Trying out side-chain changes in a nanobody against a molluscan phosphodiesterase

The target is a phosphodiesterase from Mollusca, possibly just one domain of it, and the binder is a nanobody. Both chains are numbered sequentially from their first residue.

Target sequence: MGNGSSFEQAKTVFLEINGKEEKIIFSRHTSSRDIHELIAQAANVNKHAIITLRDRNGAHVSVSPTMPQNTSANPYKVHAKDPPAPTGKI

Starting nanobody: EVQLQESGGGLVQAGGSLRLSCAASGSISRIRFTGWYRQAPGKQREVVAVIFRNGLKVYVDSVKGRFTISRDNAKNTVYLQMNSLKPEDTAVYYCNVNLRGGRGPEEWGKGTLVTVSS

Computed backbone of the complex, before any changes:
């Protein structure tokens, strides 16, 4: 008989950003856009930044409320770049 | 260093309301998010609600629509308004913070007890 602890209501995700550990918390109702913004805030980049997450094996991790929970020992490595400048000049 | 003080717990009848307070002092500019957590007897501590620096709020399903997290910047205080309380909300409630750079306080305070009677 399982109890409530086997169904996480909120998910903690550990990140490595520029050599430093950070974390975020979200629920199944948090949109991918909001999760993306949380990561951008943790990385001190624009909320429209291009963000990629990789696990310890270098595999891509999608930014979504269904992304796997991890531990502080195995944080997702974050690469974030500000978006390109608008190109509408021509 | 950030110091936190929880208050506002008590005994309340089911359907009642309570407002919890988490006053912060010290290096508060480093706070990335503040969360309310709870631990019922025999259970693990679980997150209840979180408010981030950018104002985004996250609630677990069991409290969404009943609890509201908010922040008063003038008082450096985060509140948890708990409405429509149920006996299953009975727990010790704790606040804690995550700091920029990942080194938040890992020591939990004493918390504030909320008891909801039927």
């Amino acid at each position: 008989m399982g109890n409530g602890s086997s169904f996480e209501q909120a998910k903690t995700v550990f990140l490595e950003i520029n050599g430093k550990e950070e974390k975020i918390i979200f629920s199944r109702h948090t949109s991918s856009r909001d999760i993306h913004e949380l990561i951008a805030q943790a990385a001190n980049v624009n909320k429209h930044a291009i963000i990629t997450l990789r696990d310890r094996n270098g595999a891509h991790v999608s930014v979504s409320p269904t992304m796997p929970q991890n531990t502080s020992a195995n944080p997702y490595k974050v690469h974030a770049k500000d978006p390109p400048a608008p190109t509408g000049k021509i | 260093e950030v110091q936190l003080q929880e208050s506002g717990g008590g005994l309340v009848q089911a359907g009642g309301s309570l407002r919890l307070s988490c006053a912060a002092s010290g290096s508060i500019s480093r706070i990335r998010f503040t969360g309310w957590y709870r631990q019922a007897p025999g259970k693990q501590r679980e997150v209840v609600a979180v408010i981030f620096r950018n104002g985004l709020k996250v609630y677990v399903d069991s409290v969404k629509g009943r609890f509201t997290i908010s922040r008063d910047n003038a008082k450096n205080t985060v509140y948890l308004q708990m409405n429509s309380l149920k006996p299953e909300d009975t727990a010790v409630y704790y606040c804690n913070v995550n700091l920029r750079g990942g080194r938040g306080p890992e020591e939990w305070g004493k918390g504030t007890l909320v008891t909801v009677s039927s």

Structures and binding changes alike come from computer models that predict the interface and score it; nothing here was measured.

Does putting Val50Phe, Phe52Val, Leu56Trp and Gly102Tyr into the starting design leave binding unchanged? No, predicted binding goes down by a large margin, and the starting design stays. In it, Val50, Phe52 and Leu56 in CDR2 sit against a greasy patch of the target, with Ile25 and Leu38 at its heart, while the backbone of Gly102 in CDR3 hydrogen-bonds with the backbone of the target's Glu21. The model finds no trustworthy placement for the variant, so its new contacts can't be read. Several large changes in size at once may simply not fit, but no single replacement can be blamed.

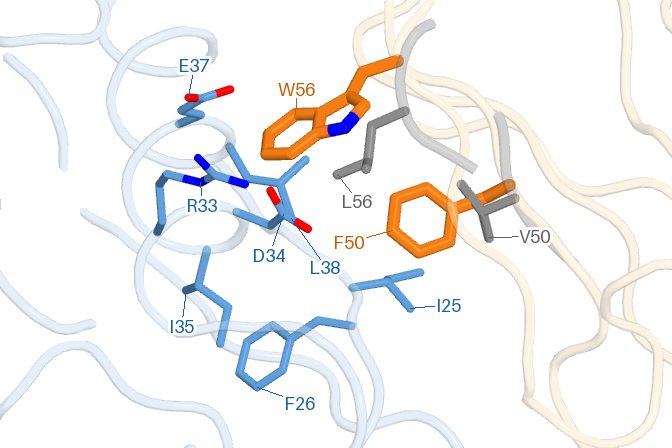
Val50Phe and Leu56Trp near the target's Ile25, Asp34 and Leu38, with the old side chains in gray, the new ones in orange and the target's residues in blue. Only one of the repeated predictions is pictured each time, with dashes for its possible hydrogen bonds; the text follows the consensus of the predictions, so the two can differ.

So if Arg53Ser and Val58Leu go in together, does binding go down? Yes, the model predicts a steep drop, and the starting design is kept again. Both residues are in CDR2. Arg53 has no lasting contact with the target, whereas Val58 rests on the target's Phe26 and Ser27. Leucine is only a little larger than valine, yet the variant's pose is too uncertain to interpret. The contacts don't explain the size of the loss, or which replacement causes it.

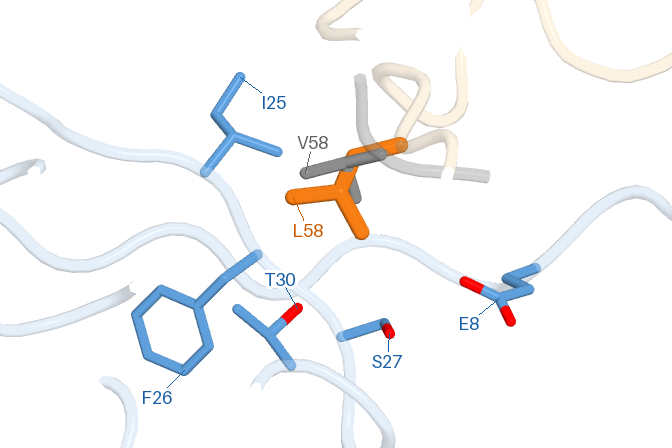
Val58Leu beside the target's Phe26 and Ser27.

Is the variant with Phe52His and Arg100Gly predicted to strengthen or weaken binding to the target? It is predicted to strengthen it, so this becomes the best design so far. Phe52 in CDR2 lies against the target's Ile25 and Leu38. His52 keeps both neighbors, and its side chain adds a hydrogen bond to the backbone of Ile25, something phenylalanine's nonpolar ring can't do. That probably helps. Position 100 in CDR3 only brushes the target's Glu22 before and after. Elsewhere, the binder's Glu106 gains a salt bridge with the target's Lys23, while Asn98 loses its packing there. The two replacements weren't separated, so they share the credit.

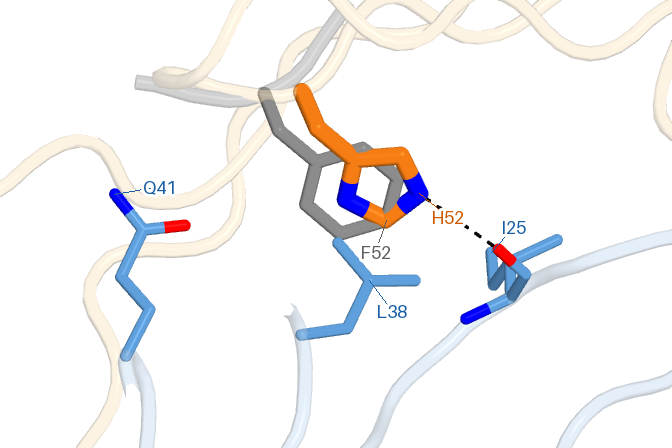
Phe52His near the target's Ile25 and Leu38.

Could you say whether Phe33Met, Val58Phe, Gly100Asn and Arg103Thr together make a favorable change? They don't: predicted binding falls heavily, and the best design so far stands. Met33, in CDR1, still covers the target's Lys23 and Ile25, and Phe58 touches more of the target than Val58 did, reaching Ala10, Ile25, Phe26 and Ser27. But the whole pose shifts. The binder's Asp61 loses its salt bridge with the target's Arg28, and the backbone of Gly101 loses its hydrogen bond to Glu22. The bulkier Phe58 may contribute to that shift, though the round can't prove it. More contact at one position doesn't guarantee a better interface.

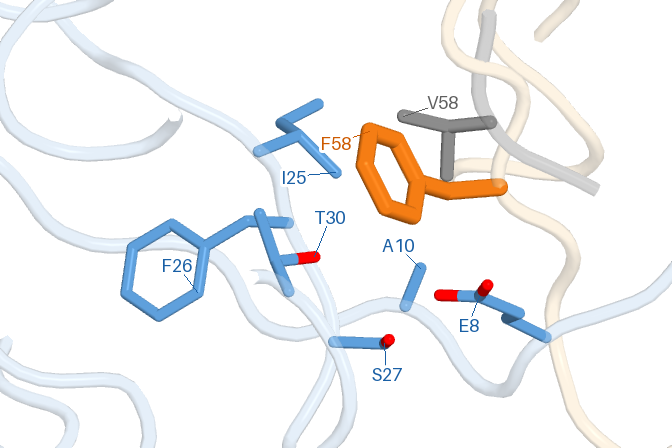
Val58Phe among the target's Ala10, Ile25, Phe26 and Ser27.

Take the variant with Arg32Ile, Asn54Ile, Val58Ile and Arg103Tyr: does binding to the target drop? Yes, a large drop is predicted, and nothing is carried forward. Arg32 in CDR1 makes a salt bridge with the target's Glu22, hydrogen-bonds to the backbone of Gln41 and leans on Ala42. Ile32 has no charge to pair with Glu22 and keeps only a glancing touch on Gln41, which is a likely part of the loss. Ile54 gains packing on the target's Glu37, Leu38 and Gln41, Ile58 keeps Phe26, and position 103 has no steady contact either way. The gains evidently don't make up for the losses.

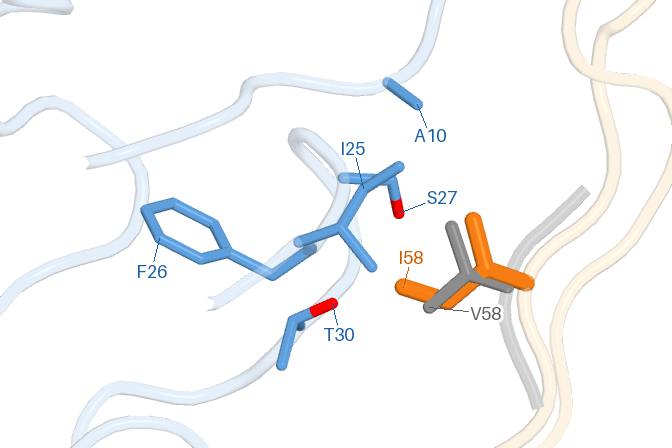
Val58Ile beside the target's Phe26 and its neighbors.

I'd be much obliged to know whether Phe33Trp, Val58Ser, Asn98Trp and Gly102Ser improve the affinity of this binder. No, predicted affinity drops sharply, so the best design so far is unchanged. Before the replacements, Phe33 covers the target's Lys23 and Ile25, Val58 covers Phe26, and Asn98 and Gly102 in CDR3 make only light contact. Afterward the model can't place the binder with confidence. Two bulky tryptophans may crowd the site, and serine is a more polar partner for Phe26 than valine, but the round doesn't tell these apart.

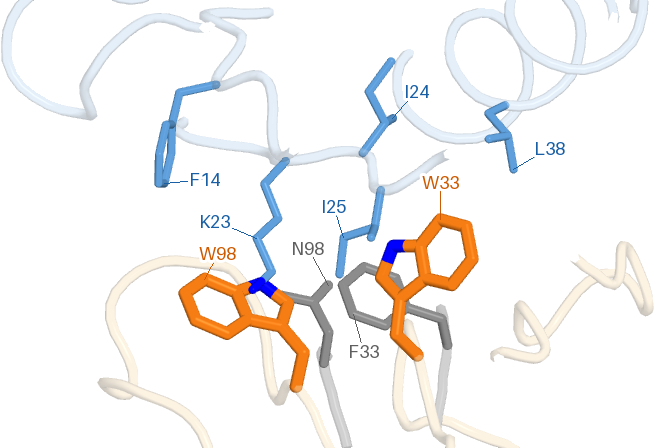
Phe33Trp and Asn98Trp near the target's Lys23 and Ile25.

Does Gly101Ile, on its own, leave binding unchanged? No, binding is predicted to go down, plainly though less drastically than in the rounds so far that lost ground. The glycine is kept. In CDR3, the backbone of Gly101 hydrogen-bonds to the target's Glu22. Ile101 loses that bond and packs on Lys20 instead. A greasy side chain against a charged lysine is probably a poor exchange for a hydrogen bond.

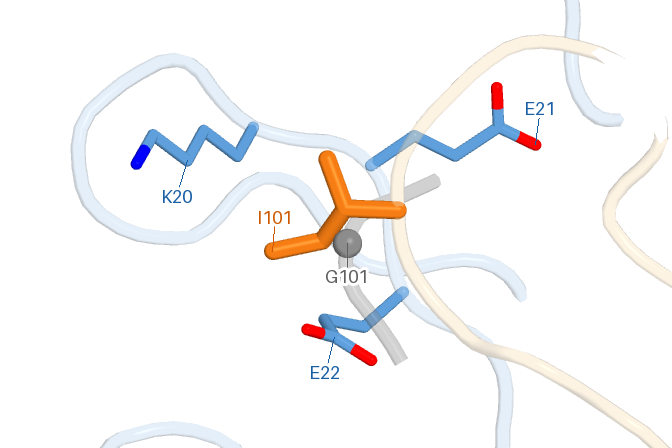
Gly101Ile near the target's Lys20 and Glu22.

And if I introduce His52Tyr, does binding go down? No, it is predicted to go up, and the tyrosine joins the best design so far. Tyr52 keeps the side-chain hydrogen bond to the backbone of the target's Ile25 and still packs on Leu38, though it no longer packs on Ile25. The binder's Lys64 also settles against the target's His29. Tyrosine offers a larger aromatic ring that can still hydrogen-bond, which may be why it suits this spot.

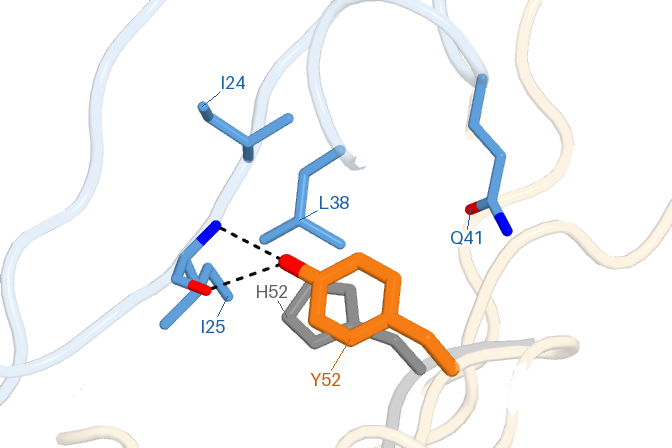
His52Tyr near the target's Ile25 and Leu38.

Is Tyr52Lys predicted to strengthen or weaken binding to the target? To weaken it, and by a lot, so Tyr52 stays. This single replacement swaps an aromatic ring for a flexible, charged chain beside the target's Ile25 and Leu38. The model no longer settles on a reliable pose. A likely reason is that a positive charge is poorly served next to such greasy neighbors.

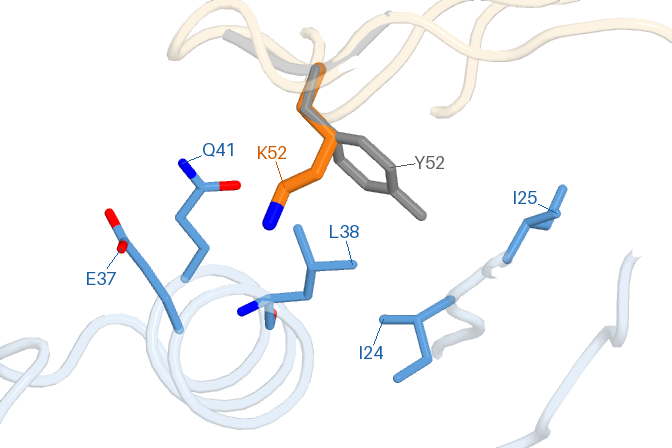
Tyr52Lys laid onto the earlier design's pose, near the target's Ile25 and Leu38.

Sorry to trouble you again, but is Arg53Met a favorable change for binding the target? It's neutral: predicted binding stays about the same, and the best design so far keeps its arginine. Neither Arg53 nor Met53 has a steady contact with the target here, so exchanging a charged side chain for a nonpolar one costs and gains little.

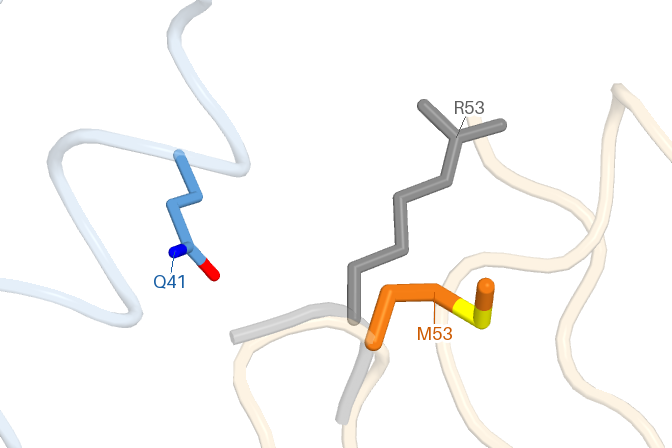
Arg53Met in the neighborhood of the target's Gln41.

Judge the variant with Arg32Leu, Leu56Ile, Arg103Gly and Gly104Phe: does binding drop? No, it is predicted to climb, and all of these replacements are carried forward. Leu32 packs on the target's Gln41 and Ala42, with a backbone hydrogen bond to Gln41. Ile56 keeps Asp34 and Leu38 and adds Glu37. Gly103 gives up arginine's salt bridge with Glu21, but Phe104 in CDR3 now covers Phe14, Glu21, Glu22, Lys23 and Ser72, where the glycine had no steady contact. Arg53 and Asn54 also pick up hydrogen bonds to Gln41. The new aromatic surface probably matters, though the round doesn't isolate it.

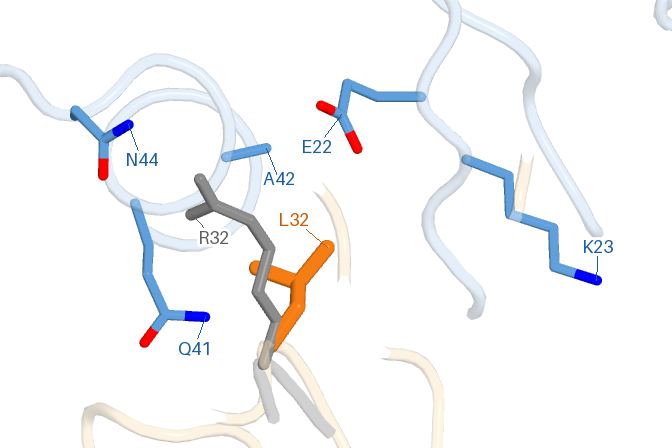
Arg32Leu near the target's Gln41 and Ala42.

Would Tyr52Met, Arg53Thr, Gly100Val and Phe104Trp improve the affinity of this binder for the target? No, predicted affinity falls far, and the best design so far holds its place. These replacements touch Tyr52's hydrogen bond to the backbone of the target's Ile25, Arg53's bonds to Gln41 and Phe104's broad CDR3 contact. With no dependable pose for the variant, there is no telling which of them survive. Methionine can't replace tyrosine's hydroxyl or ring, which may be part of the trouble.

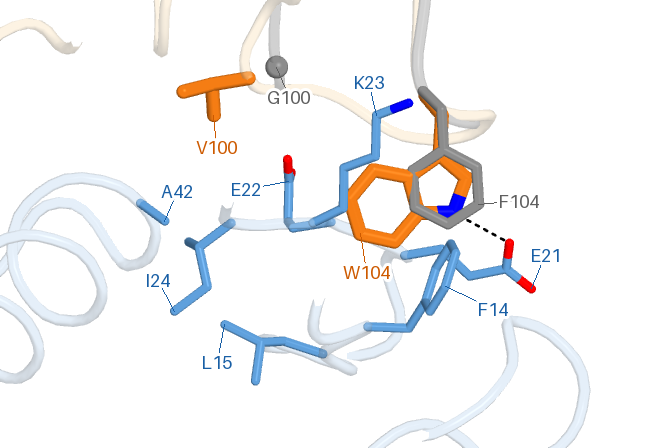
Phe104Trp and Gly100Val near the target's Phe14, Glu21, Glu22 and Lys23.

Does the pair Phe33Leu and Gly103Val leave binding unchanged? No, binding is predicted to go down, a plain loss rather than a collapse, and neither replacement is kept. Phe33 packs on the target's Lys23 and Ile25; the smaller, non-aromatic Leu33 only grazes Lys23, which likely costs something. Position 103 touches Glu21 lightly in both versions. The backbone bonds from Tyr59 to Ser27 and between Gly102 and Glu21 also disappear, while the binder's Glu46 gains a hydrogen bond to the target's Gln9.

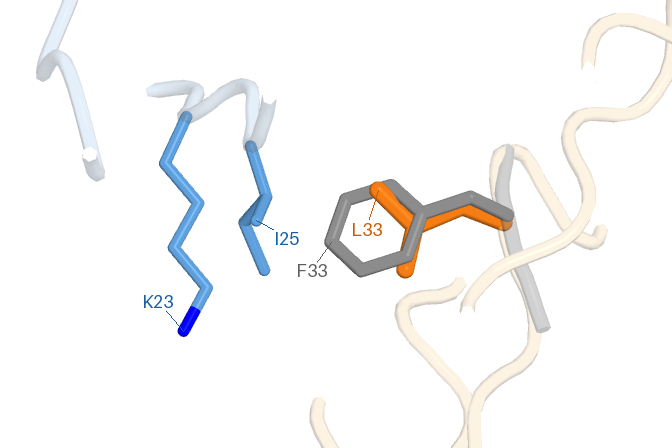
Phe33Leu near the target's Lys23 and Ile25.

Suppose Tyr52Ile and Asn54Arg go in together; does binding go down? Yes, a large drop is predicted, and the best design so far is retained. Tyr52 is bonded to the backbone of the target's Ile25 and packed on Leu38, while Asn54 packs on Gln41 and hydrogen-bonds to it through its backbone. The variant gets no reliable pose. Isoleucine lacks tyrosine's ring and hydroxyl, a plausible cause, but Arg54 could share the blame.

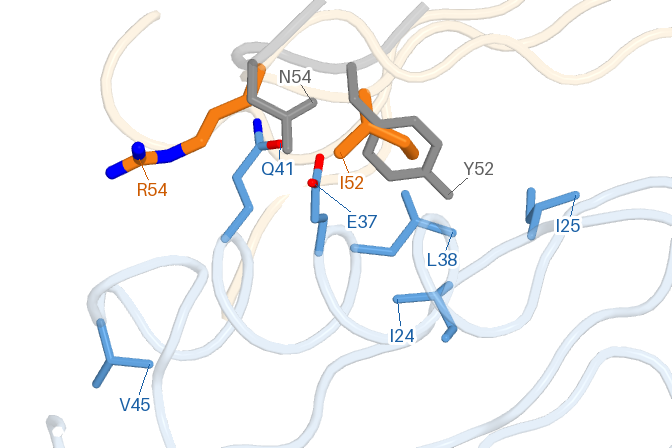
Tyr52Ile and Asn54Arg near the target's Ile25, Leu38 and Gln41.

Is Tyr52Leu, made alone, predicted to strengthen or weaken binding? To weaken it severely, so tyrosine remains. Leucine is greasy enough for the target's Leu38, but it can't make the side-chain hydrogen bond to the backbone of Ile25, and it has no aromatic ring. Either lack could explain the result; the variant's pose is too uncertain to say more.

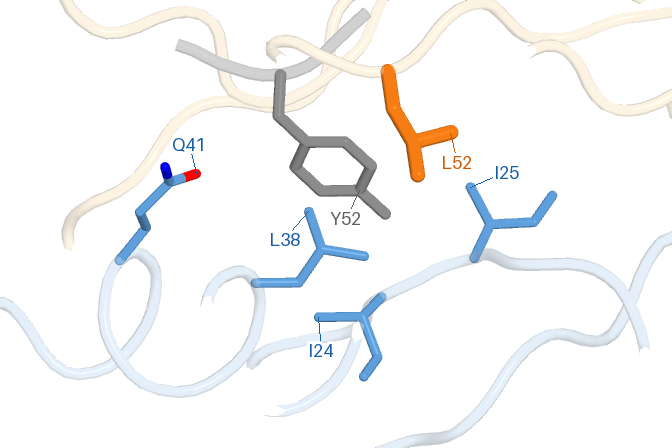
Tyr52Leu near the target's Ile25 and Leu38.

Are Phe33Tyr, Tyr52Gly, Ile56Phe and Asn98Tyr, taken together, a favorable change? No, they are unfavorable, with a large predicted loss, and none is carried forward. Tyr33 moves to the target's Ile24 and Leu38 and bonds to the backbone of Leu38. Tyr98 gains hydrogen bonds to Glu22 and the backbone of Lys23. Gly52, however, has no side chain to fill Tyr52's place and merely grazes Gln41. That gap probably weighs heavily, although the replacements came together.

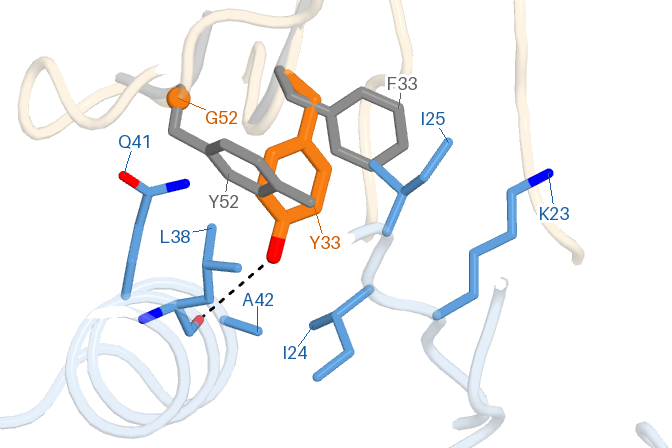
Phe33Tyr and Tyr52Gly near the target's Lys23, Ile25, Leu38 and Gln41.

Finally, does binding to the target drop with Tyr52Trp alone? Yes, the model predicts a large drop, and Tyr52 keeps its place. Trp52 still hydrogen-bonds to the backbone of the target's Ile25 and touches more residues: Phe26, Thr30, Asp34, Ile35 and Leu38. But the binder sits in a different pose. Tryptophan's extra bulk may be what the original arrangement can't accommodate.

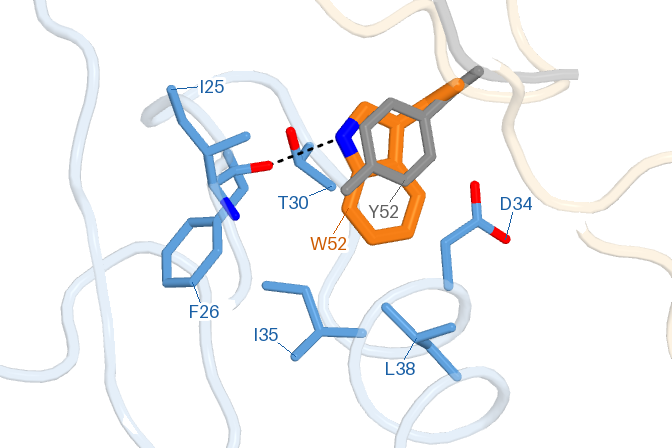
Tyr52Trp, with the old binder laid onto the new pose, near the target's Ile25, Phe26, Asp34 and Leu38.

The overall best is therefore the design that took on Arg32Leu, Leu56Ile, Arg103Gly and Gly104Phe, on top of the earlier Arg100Gly and the tyrosine at position 52. It is predicted to bind far better than the starting design.

Final nanobody: EVQLQESGGGLVQAGGSLRLSCAASGSISRILFTGWYRQAPGKQREVVAVIYRNGIKVYVDSVKGRFTISRDNAKNTVYLQMNSLKPEDTAVYYCNVNLGGGGFPEEWGKGTLVTVSS

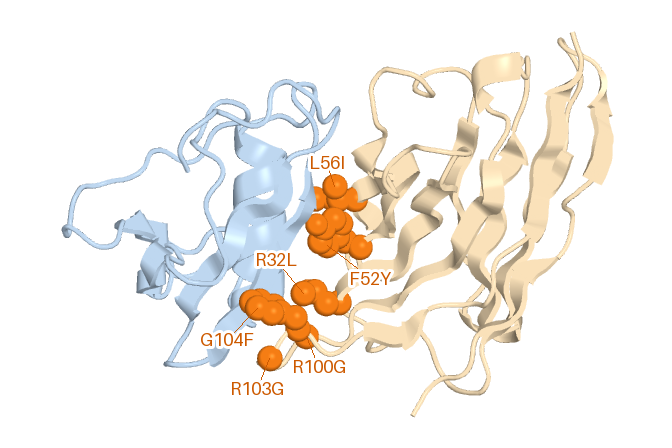
The whole final complex, with the target in pale blue, the binder in pale orange and the side chains that differ from the start as orange spheres.

What does this target seem to want? The clearest preference is at position 52, beside the target's Ile25 and Leu38: an aromatic side chain that can also hydrogen-bond, with tyrosine favored over histidine. Lysine, leucine and tryptophan each fail there alone, so the predictions advise against charge, a plain greasy chain or excess bulk. Next to it, the predictions favor leucine at 32, isoleucine at 56 and phenylalanine at 104, with glycine at 103, but only as a set. At 33, phenylalanine over Lys23 and Ile25 outlasts every alternative, and at 58 so does valine over Phe26, though always in mixed company. Gly101 is best left alone, since its backbone bond to Glu22 goes when isoleucine arrives. Charge looks useful at the rim, where the binder's Asp61 pairs with Arg28 and Glu106 with Lys23, though neither was varied. Above all, the predictions favor keeping the pose over piling up contacts.